Client: How can an antibody grip a surface made largely of aromatic rings, prolines and glycines, with few charged side chains to pair with? That is the problem at this site on the head-to-tail stopper.

The target sequence: MTFPAQFDVQYEKYRAGAKNAHGNAVDAWDPPVPRKVIGWGPPQSSQPEPKLAGHDREVVDIEVMVPPDWTSGHRDRITLPGEGITQQIGGVESTAGNPFGWVPGHIINVRRVDG

The starting antibody Fv: VH: QVQLQESGPGLVAPSQSLSITCTVSGFSLARHIINWVRQPPGKGLEWLGMILRGGNVFYNSALKSRLSISKDNSKSQVFLKMNSLHTDDTARYYCARFGKYGMDYWGQGTTVTVSS VL: DIVLTQSPASLSASVGETVTITCRASGNIENGLAWYQQKQGKSPQLLVYYASNLADGVPSRFSGSGSGTQYSLKINSLQPDDFGSYYCQHTYDGITFGGGTKLEIK

A model of the two together, with the target as the first chain:
């Protein structure tokens, strides 16, 4: 049994290659849309070192637990109730077969934006 | 050091409600999943439910209509409530942390006897 | 819901023997299975996770194996401290324990 995705969050797809009126590269995101997740929380572990993710080894503030069919990518934004706007670090992390490190399902690693 | 400790009523009459508190220390309740498991005398383990890090709760489907699990992260406490008790609810009740690999730390358990 | 059936329900063995306990799932659980040991009067302790990985501090004479619907716990060279009850648990689509296997000294 897959755990139900029952928490509403706001999701913004990152759009690479956006430019301003002067032709300079800027970051852009699609308008927020609601999506459902299984849950979220700090990285699971009381380890003294922070969790790092992505190509640039960014510090992970929150793990978001998502359904198996979830799609999202690096730099997409997720606004979590009580946590504010976060940004995805790297891709969707599959940990199939270990439902509590945490699965069944996938996790996305996020950092807080302008913390 | 990681510890969990259950505190419950001991003896409860049939048709009444059971309330058990699990007090944890040595880890952040906000960062871990807590399970409730019971064991009737001389019998096996029965999973009751769990509360996720963000507060989402999942229940044993056979018992869901009678169970409520909640927590207070600031007090490091997890609560189990069971309504409409029957004598076959007599058991030792455990809380257990679900760590990276499974239920890695368990409380000592508290015995609840349902008898008139 | 997936049901776990453990065999045997009880087992008598001598120190130094090798024993195998089995756990059969009513549907594929994709290695989402753990084993717990419970000594009399004590809380359960995690032995094996994800079918075959030993938890920290568990002696190498314990081993888990299996896939799909069939799983086993093997204990080589039984020691006096190994007697007690053993439970499998799946975590694939929820949480369920098997009925248990009581391992007694012969």
């Amino acid at each position: 049994m897959t755990f139900p995705a029952q928490f509403d969050v706001q999701y913004e797809k990152y759009r690479a290659g956006a430019k301003n009126a002067h032709g300079n590269a800027v970051d852009a995101w699609d308008p927020p849309v609601p999506r459902k997740v299984i849950g979220w929380g700090p990285p699971q572990s009381s380890q003294p070192e922070p969790k790092l993710a992505g190509h640039d080894r960014e510090v992970v503030d929150i793990e978001v637990m998502v359904p198996p069919d979830w799609t999202s990518g690096h730099r997409d934004r997720i606004t979590l109730p009580g946590e504010g706007i976060t940004q995805q670090i790297g891709g969707v992390e599959s940990t199939a077969g270990n439902p509590f490190g945490w699965v069944p399902g996938h996790i996305i690693n996020v950092r807080r934006v302008d913390g | 050091q990681v510890q969990l400790q259950e505190s419950g009523p001991g003896l409860v009459a049939p048709s009444q409600s059971l309330s058990i508190t699990c007090t944890v220390s040595g880890f952040s309740l906000a960062r871990h999943i807590i399970n409730w498991v019971r064991q009737p005398p001389g019998k096996g383990l029965e999973w009751l439910g769990m509360i996720l890090r963000g507060g989402n709760v999942f229940y044993n489907s056979a018992l869901k209509s009678r169970l409520s699990i909640s927590k207070d992260n600031s007090k490091s406490q997890v609560f189990l409530k069971m309504n409409s008790l029957h004598t076959d609810d007599t058991a030792r009740y455990y809380c257990a942390r679900f760590g990276k690999y499974g239920m890695d730390y368990w409380g000592q358990g508290t015995t609840v006897t349902v008898s008139s | 819901d997936i049901v776990l059936t453990q065999s045997p329900a009880s087992l008598s063995a001598s120190v130094g023997e090798t024993v195998t306990i089995t756990c059969r799932a009513s549907g594929n659980i994709e290695n989402g299975l753990a084993w717990y040991q419970q000594k009399q009067g004590k809380s359960p302790q995690l032995l094996v996770y994800y079918a075959s990985n030993l938890a920290d501090g568990v002696p190498s004479r314990f081993s888990g194996s299996g896939s799909g619907t069939q799983y086993s716990l093997k204990i080589n060279s039984l020691q006096p401290d190994d007697f007690g009850s053993y439970y499998c648990q799946h975590t694939y689509d929820g949480i369920t324990f098997g009925g248990g296997t009581k391992l007694e000294i012969k």

Consultant: Such a surface offers mostly nonpolar packing and backbone hydrogen bonds. All structures and outcomes here are computed predictions, with nothing measured in a lab. Numbering is sequential along each chain. Antibody residues are marked heavy or light, and unmarked ones are the target's. Each variant is compared with the template, the best design so far.

Client: What does heavy F58I do? That CDR-H2 phenylalanine rests against target F3 and P4.

Consultant: It is predicted to impair binding, so the phenylalanine stays. No reliable pose emerges, but a branched isoleucine probably cannot replace a flat ring against an aromatic residue and a proline.

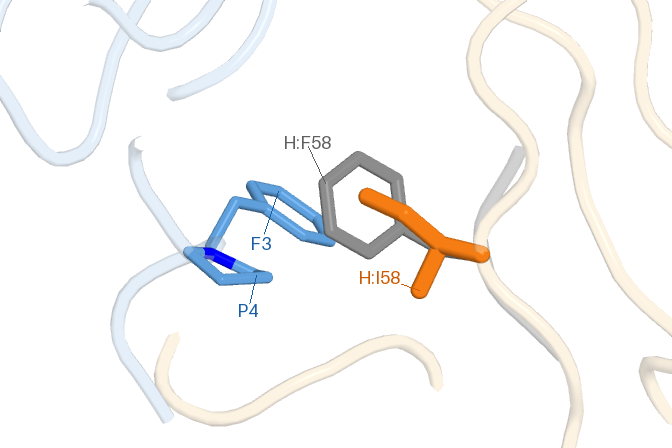
Heavy F58I is overlaid on the template's pose near target F3 and P4, with the old side chain gray, the new one orange and target residues blue. The close-ups each come from a single predicted structure, whose polar contacts are dashed; a bond that most other predictions lack is treated as absent in the text.

Client: What about heavy F98L/light G94T? Neither original residue, in CDR-H3 and CDR-L3 respectively, keeps contact with the target.

Consultant: Predicted binding is about the same, and the template stands. Heavy L98 reaches W102, while light T94 finds no steady partner. A new contact need not bring a net gain.

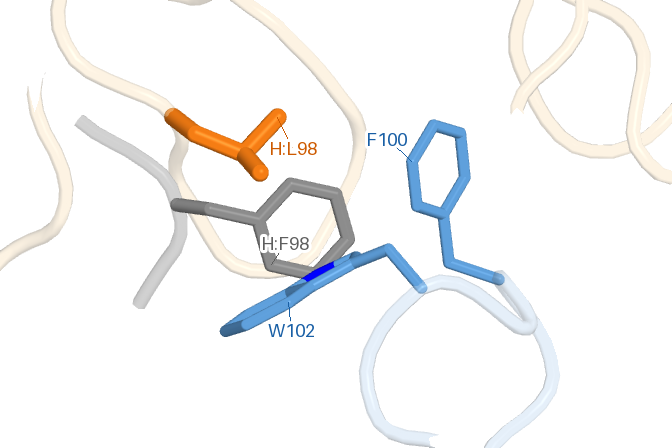
Heavy F98L is shown with target F100 and W102.

Client: And heavy L52T/light I95W? Heavy L52 in CDR-H2 grazes I38, and light I95 in CDR-L3 has no lasting contact.

Consultant: The pair is predicted to impair binding and is dropped. Without a trustworthy pose, the cause is uncertain: threonine may offer too little nonpolar surface, or tryptophan may crowd the interface.

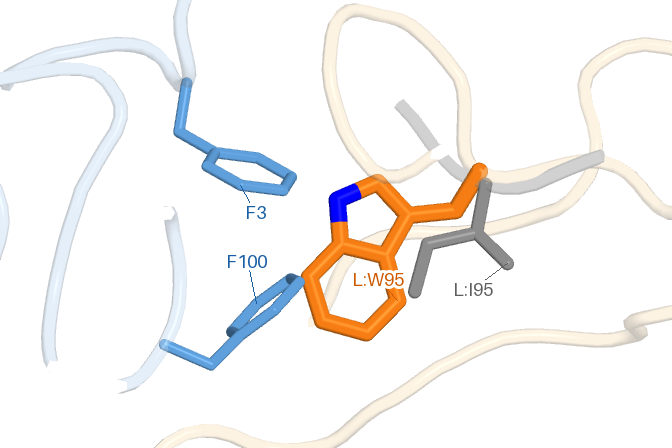
Light I95W is overlaid on the template's pose beside target F3 and F100.

Client: Heavy N56 in CDR-H2 lies against F7. What happens with heavy N56Q?

Consultant: This substitution is predicted to improve binding, and it enters the template. Heavy Q56 keeps F7, adds G39 and W40, and hydrogen-bonds to the W40 backbone. The extra methylene probably brings the amide within reach of that target strand.

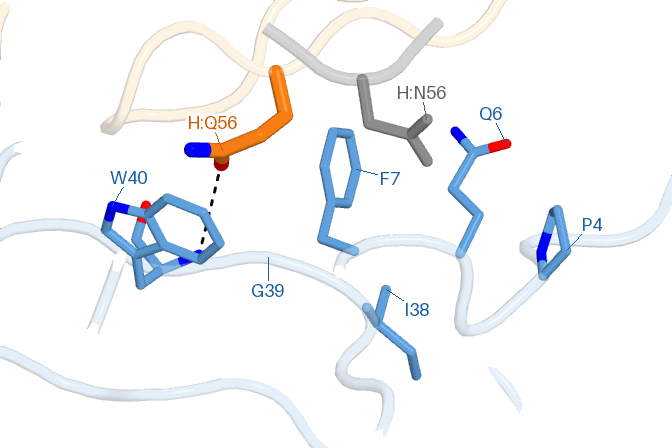
Heavy N56Q is shown with target F7, I38, G39 and W40.

Client: How does heavy G102F/light Y50F fare? The CDR-H3 glycine has no steady contact, and the CDR-L2 tyrosine only brushes target G97.

Consultant: Expected binding hardly changes, so neither is kept. Neither phenylalanine settles against the target, although the heavy V57 backbone gains a hydrogen bond to Q6. Added hydrophobicity seems to achieve little without a surface to meet.

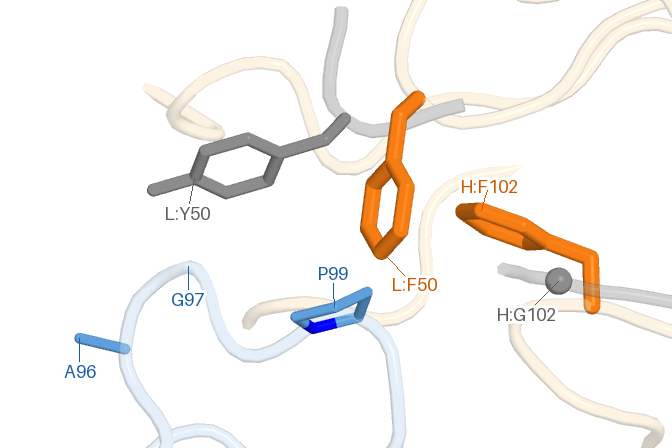
Light Y50F and heavy G102F are shown with target A96, G97 and P99.

Client: Consider heavy F98L/light G32Y. Heavy F98 now skims target F100 and G101, while light G32 in CDR-L1 has no regular partner.

Consultant: Together they are predicted to improve binding, and both carry forward. Heavy L98 meets W102, and light Y32 covers W102, V103 and P104. Light T91 also gains packing on W102 and a hydrogen bond to its backbone, while heavy R53 bonds to the P42 backbone. The tyrosine plausibly fills space beside a nonpolar loop. The earlier neutral pair containing heavy F98L points the same way, but no variant isolates light G32Y.

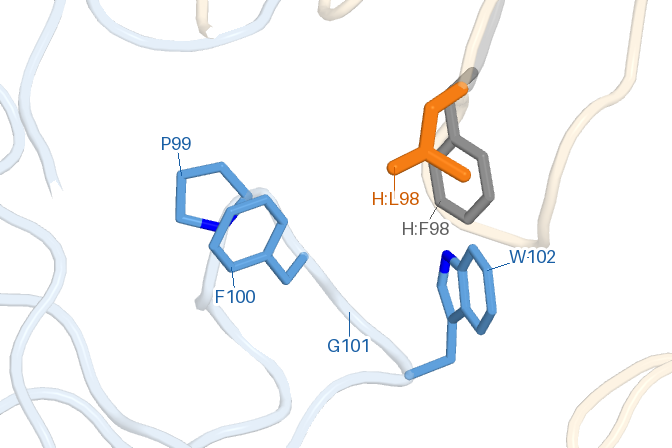
Heavy F98L is shown with target P99, F100, G101 and W102.

Client: What of heavy H32T/Q56R? Heavy H32 in CDR-H1 lightly touches Q44 and S45. Heavy Q56 contacts F7, G39 and W40 and makes its backbone bond.

Consultant: This variant is predicted to impair binding severely and is set aside. It yields no dependable pose. Arginine may be too long, or its charge too costly to bury, where the amide fits, though the histidine's loss could also matter.

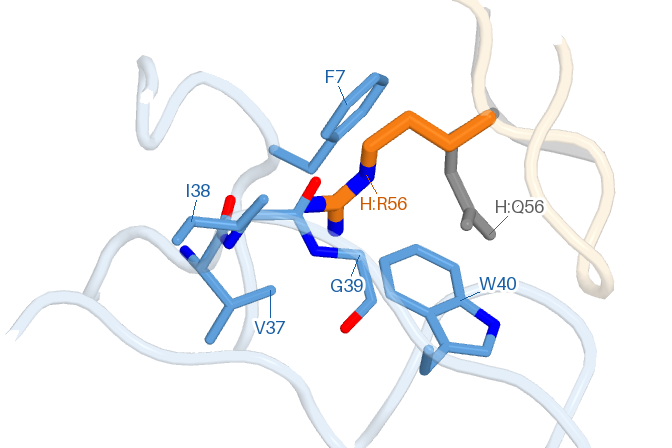
Heavy Q56R is overlaid on the template's pose near target F7, G39 and W40.

Client: Heavy R53 in CDR-H2 forms a salt bridge with E63, leans on Q44 and bonds to the P42 backbone. What does heavy R53H do?

Consultant: It leaves predicted binding roughly level, so arginine remains. Histidine loses the salt bridge but keeps the P42 bond and lies against G41, P42 and Q44. The heavy V57 backbone also bonds to Q6. Either these contacts compensate, or the salt bridge contributes little.

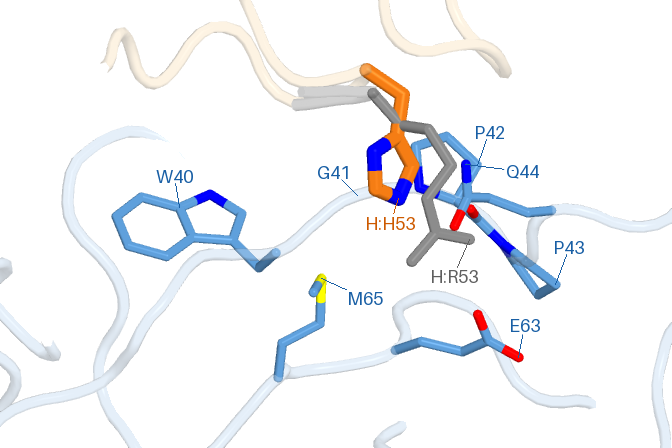
Heavy R53H is shown with target G41, P42, Q44 and E63.

Client: And heavy Q56I/F58T? The glutamine holds F7, G39 and W40, and the phenylalanine now spans F3, P4, Q6, F7 and I38.

Consultant: These substitutions are predicted to impair binding greatly, and the template is unchanged. No credible pose results. Isoleucine cannot make the amide's hydrogen bond, and threonine lacks the ring's breadth, so either loss or both could be responsible.

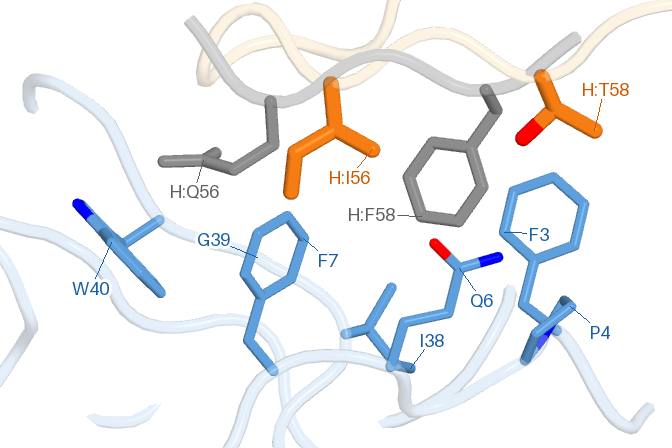
Heavy Q56I/F58T is shown with target F3, P4, F7, I38 and W40.

Client: With that same ring against F3, P4, Q6, F7 and I38, what about heavy F58Y?

Consultant: Tyrosine is predicted to improve binding and joins the template. It still packs against F3, Q6, F7 and I38, and it hydrogen-bonds to the backbones of P4 and I38. The likely advantage is that its hydroxyl links separate stretches of the target while the ring preserves the packing.

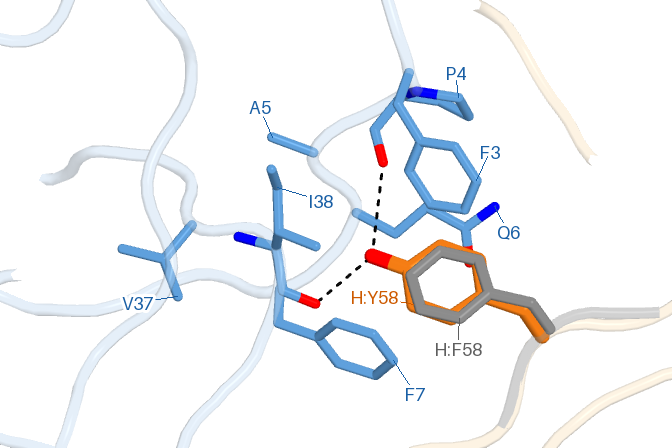
Heavy F58Y is shown with target F3, P4, Q6, F7 and I38.

Client: How about heavy I33T/light G94S? Heavy I33 in CDR-H1 sits against W102, and light G94 just reaches F3.

Consultant: The combination is predicted to improve binding, and both substitutions are adopted. Their own contacts do not explain it: heavy T33 loses W102, and light S94 still only grazes F3. Elsewhere, heavy H32 packs against Q44, heavy R53 hydrogen-bonds to Q44, and heavy M103 meets W102. The loops may settle differently, but neither substitution can be credited alone.

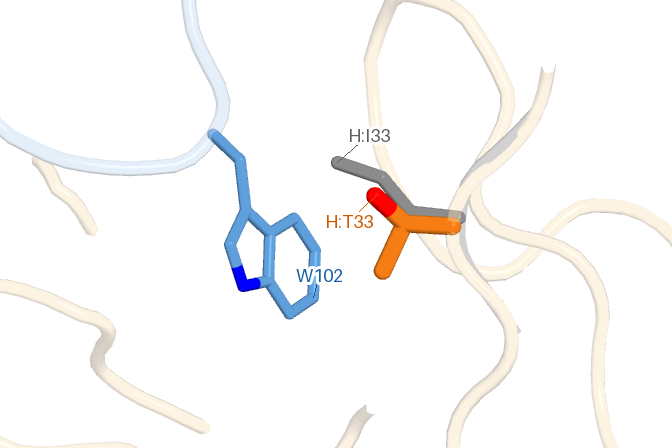
Heavy I33T is shown with target W102.

Client: What follows from heavy Y58G/Y101F? Heavy Y58 has the packing and backbone bonds you describe, and heavy Y101 in CDR-H3 rests on P99.

Consultant: That is predicted to impair binding sharply, so both tyrosines stay. There is no reliable pose to inspect. Stripping the whole side chain from heavy position 58 seems the likelier cause, though the lost hydroxyl at heavy 101 may contribute.

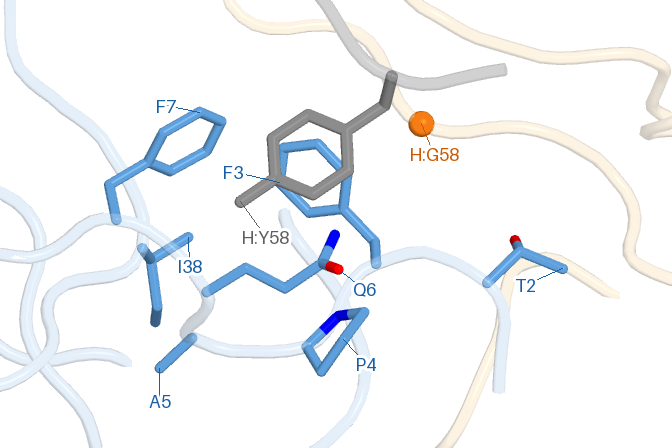
Heavy Y58G is shown with target F3, P4, Q6, F7 and I38.

Client: Then take heavy Y58Q alone, replacing the tyrosine that contacts F3, Q6, F7 and I38 and bonds to the P4 and I38 backbones.

Consultant: Glutamine here is predicted to impair binding and is not kept. It touches F3 and hydrogen-bonds to Q6, but the remaining packing and the bonds to P4 and I38 disappear. Heavy Q56 also loses G39. A flexible polar group apparently cannot stand in for the ring.

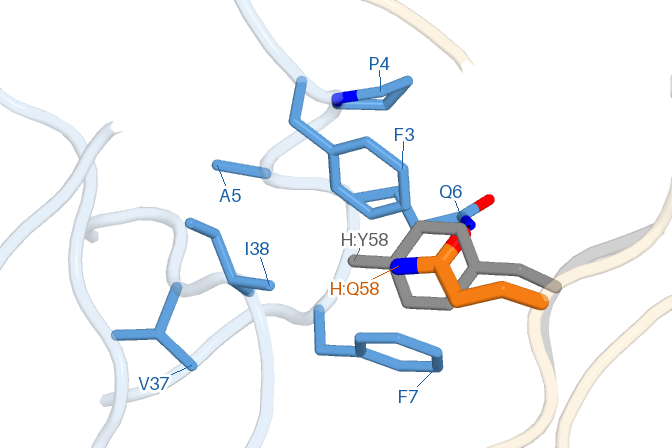
Heavy Y58Q is shown with target F3, P4, Q6, F7 and I38.

Client: What about heavy Q56Y/light Y92F? Heavy Q56 lies along F7, G39 and W40, bonding to the W40 backbone. Light Y92 in CDR-L3 contacts T2 and P104 and bonds backbone to backbone with F3.

Consultant: The variant is predicted to impair binding by a wide margin and is discarded. No convincing pose emerges. Light F92 could in principle keep both ring packing and backbone bond, so suspicion falls on a bulky ring replacing the heavy Q56 amide, though the effects are not separated.

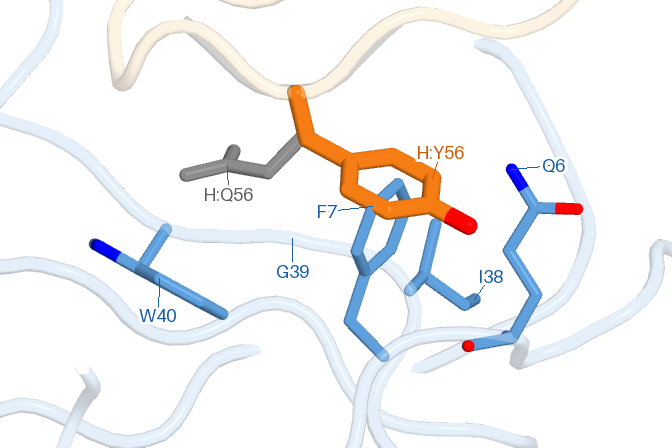
Heavy Q56Y is overlaid on the template's pose beside target F7, G39 and W40.

Client: Heavy R31 in CDR-H1 lies on P42 and hydrogen-bonds to the P43 backbone. How does heavy R31M fare?

Consultant: Modelled binding is essentially unchanged, and the template keeps arginine. Methionine retains P42 without the hydrogen bond. Heavy Y101 gains F100, light Y32 gains W102 and light Y50 gains P99, while heavy H32 loses Q44 and heavy L52 loses M65. These shifts may cancel out.

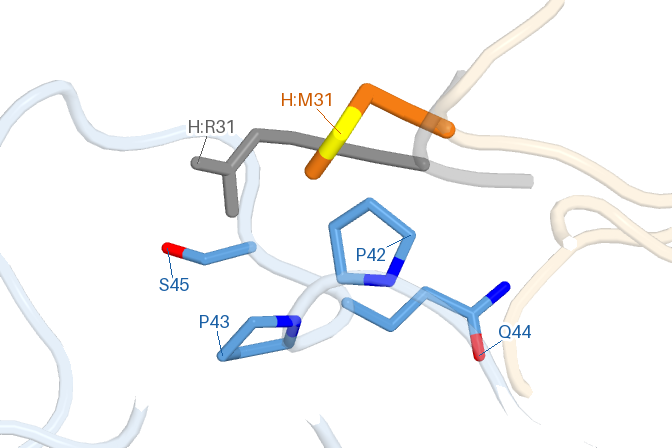
Heavy R31M is shown with target P42, P43, Q44 and S45.

Client: Which design comes out best overall?

Consultant: It carries heavy I33T/N56Q/F58Y/F98L and light G32Y/G94S. Its predicted binding is far better than the starting design's, and its interface is modelled with confidence.

Its sequence: VH: QVQLQESGPGLVAPSQSLSITCTVSGFSLARHTINWVRQPPGKGLEWLGMILRGGQVYYNSALKSRLSISKDNSKSQVFLKMNSLHTDDTARYYCARLGKYGMDYWGQGTTVTVSS VL: DIVLTQSPASLSASVGETVTITCRASGNIENYLAWYQQKQGKSPQLLVYYASNLADGVPSRFSGSGSGTQYSLKINSLQPDDFGSYYCQHTYDSITFGGGTKLEIK

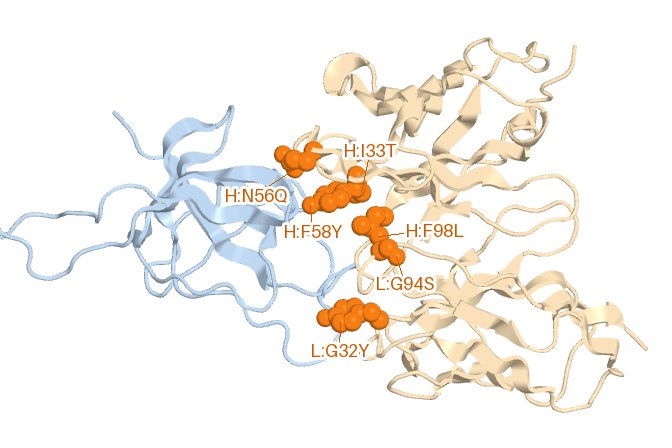
The final complex is shown with the target pale blue, the antibody pale orange and side chains that differ from the start as orange spheres.

Client: So what does this target want from a binder?

Consultant: The predictions favor side chains that pack while hydrogen-bonding to the target's backbone. The clearest cases are in CDR-H2: tyrosine at heavy 58, between the target's N-terminal segment and I38, and glutamine at heavy 56, with a neutral amide long enough to reach W40.

They also favor covering the loop from P99 to P104, with leucine at heavy 98 and tyrosine at light 32, alongside heavy Y101, heavy M103, light T91 and light Y92. Those two substitutions are supported only as a pair, as are the small polar residues at heavy 33 and light 94. Positive charge appears optional at heavy 31 and heavy 53, at least when replaced individually.

The predictions argue against losing the ring at heavy 58 and, less firmly because other substitutions accompany them, against arginine, isoleucine or tyrosine at heavy 56. They also disfavor heavy L52T/light I95W, and show no benefit from hydrophobic groups that never meet the target.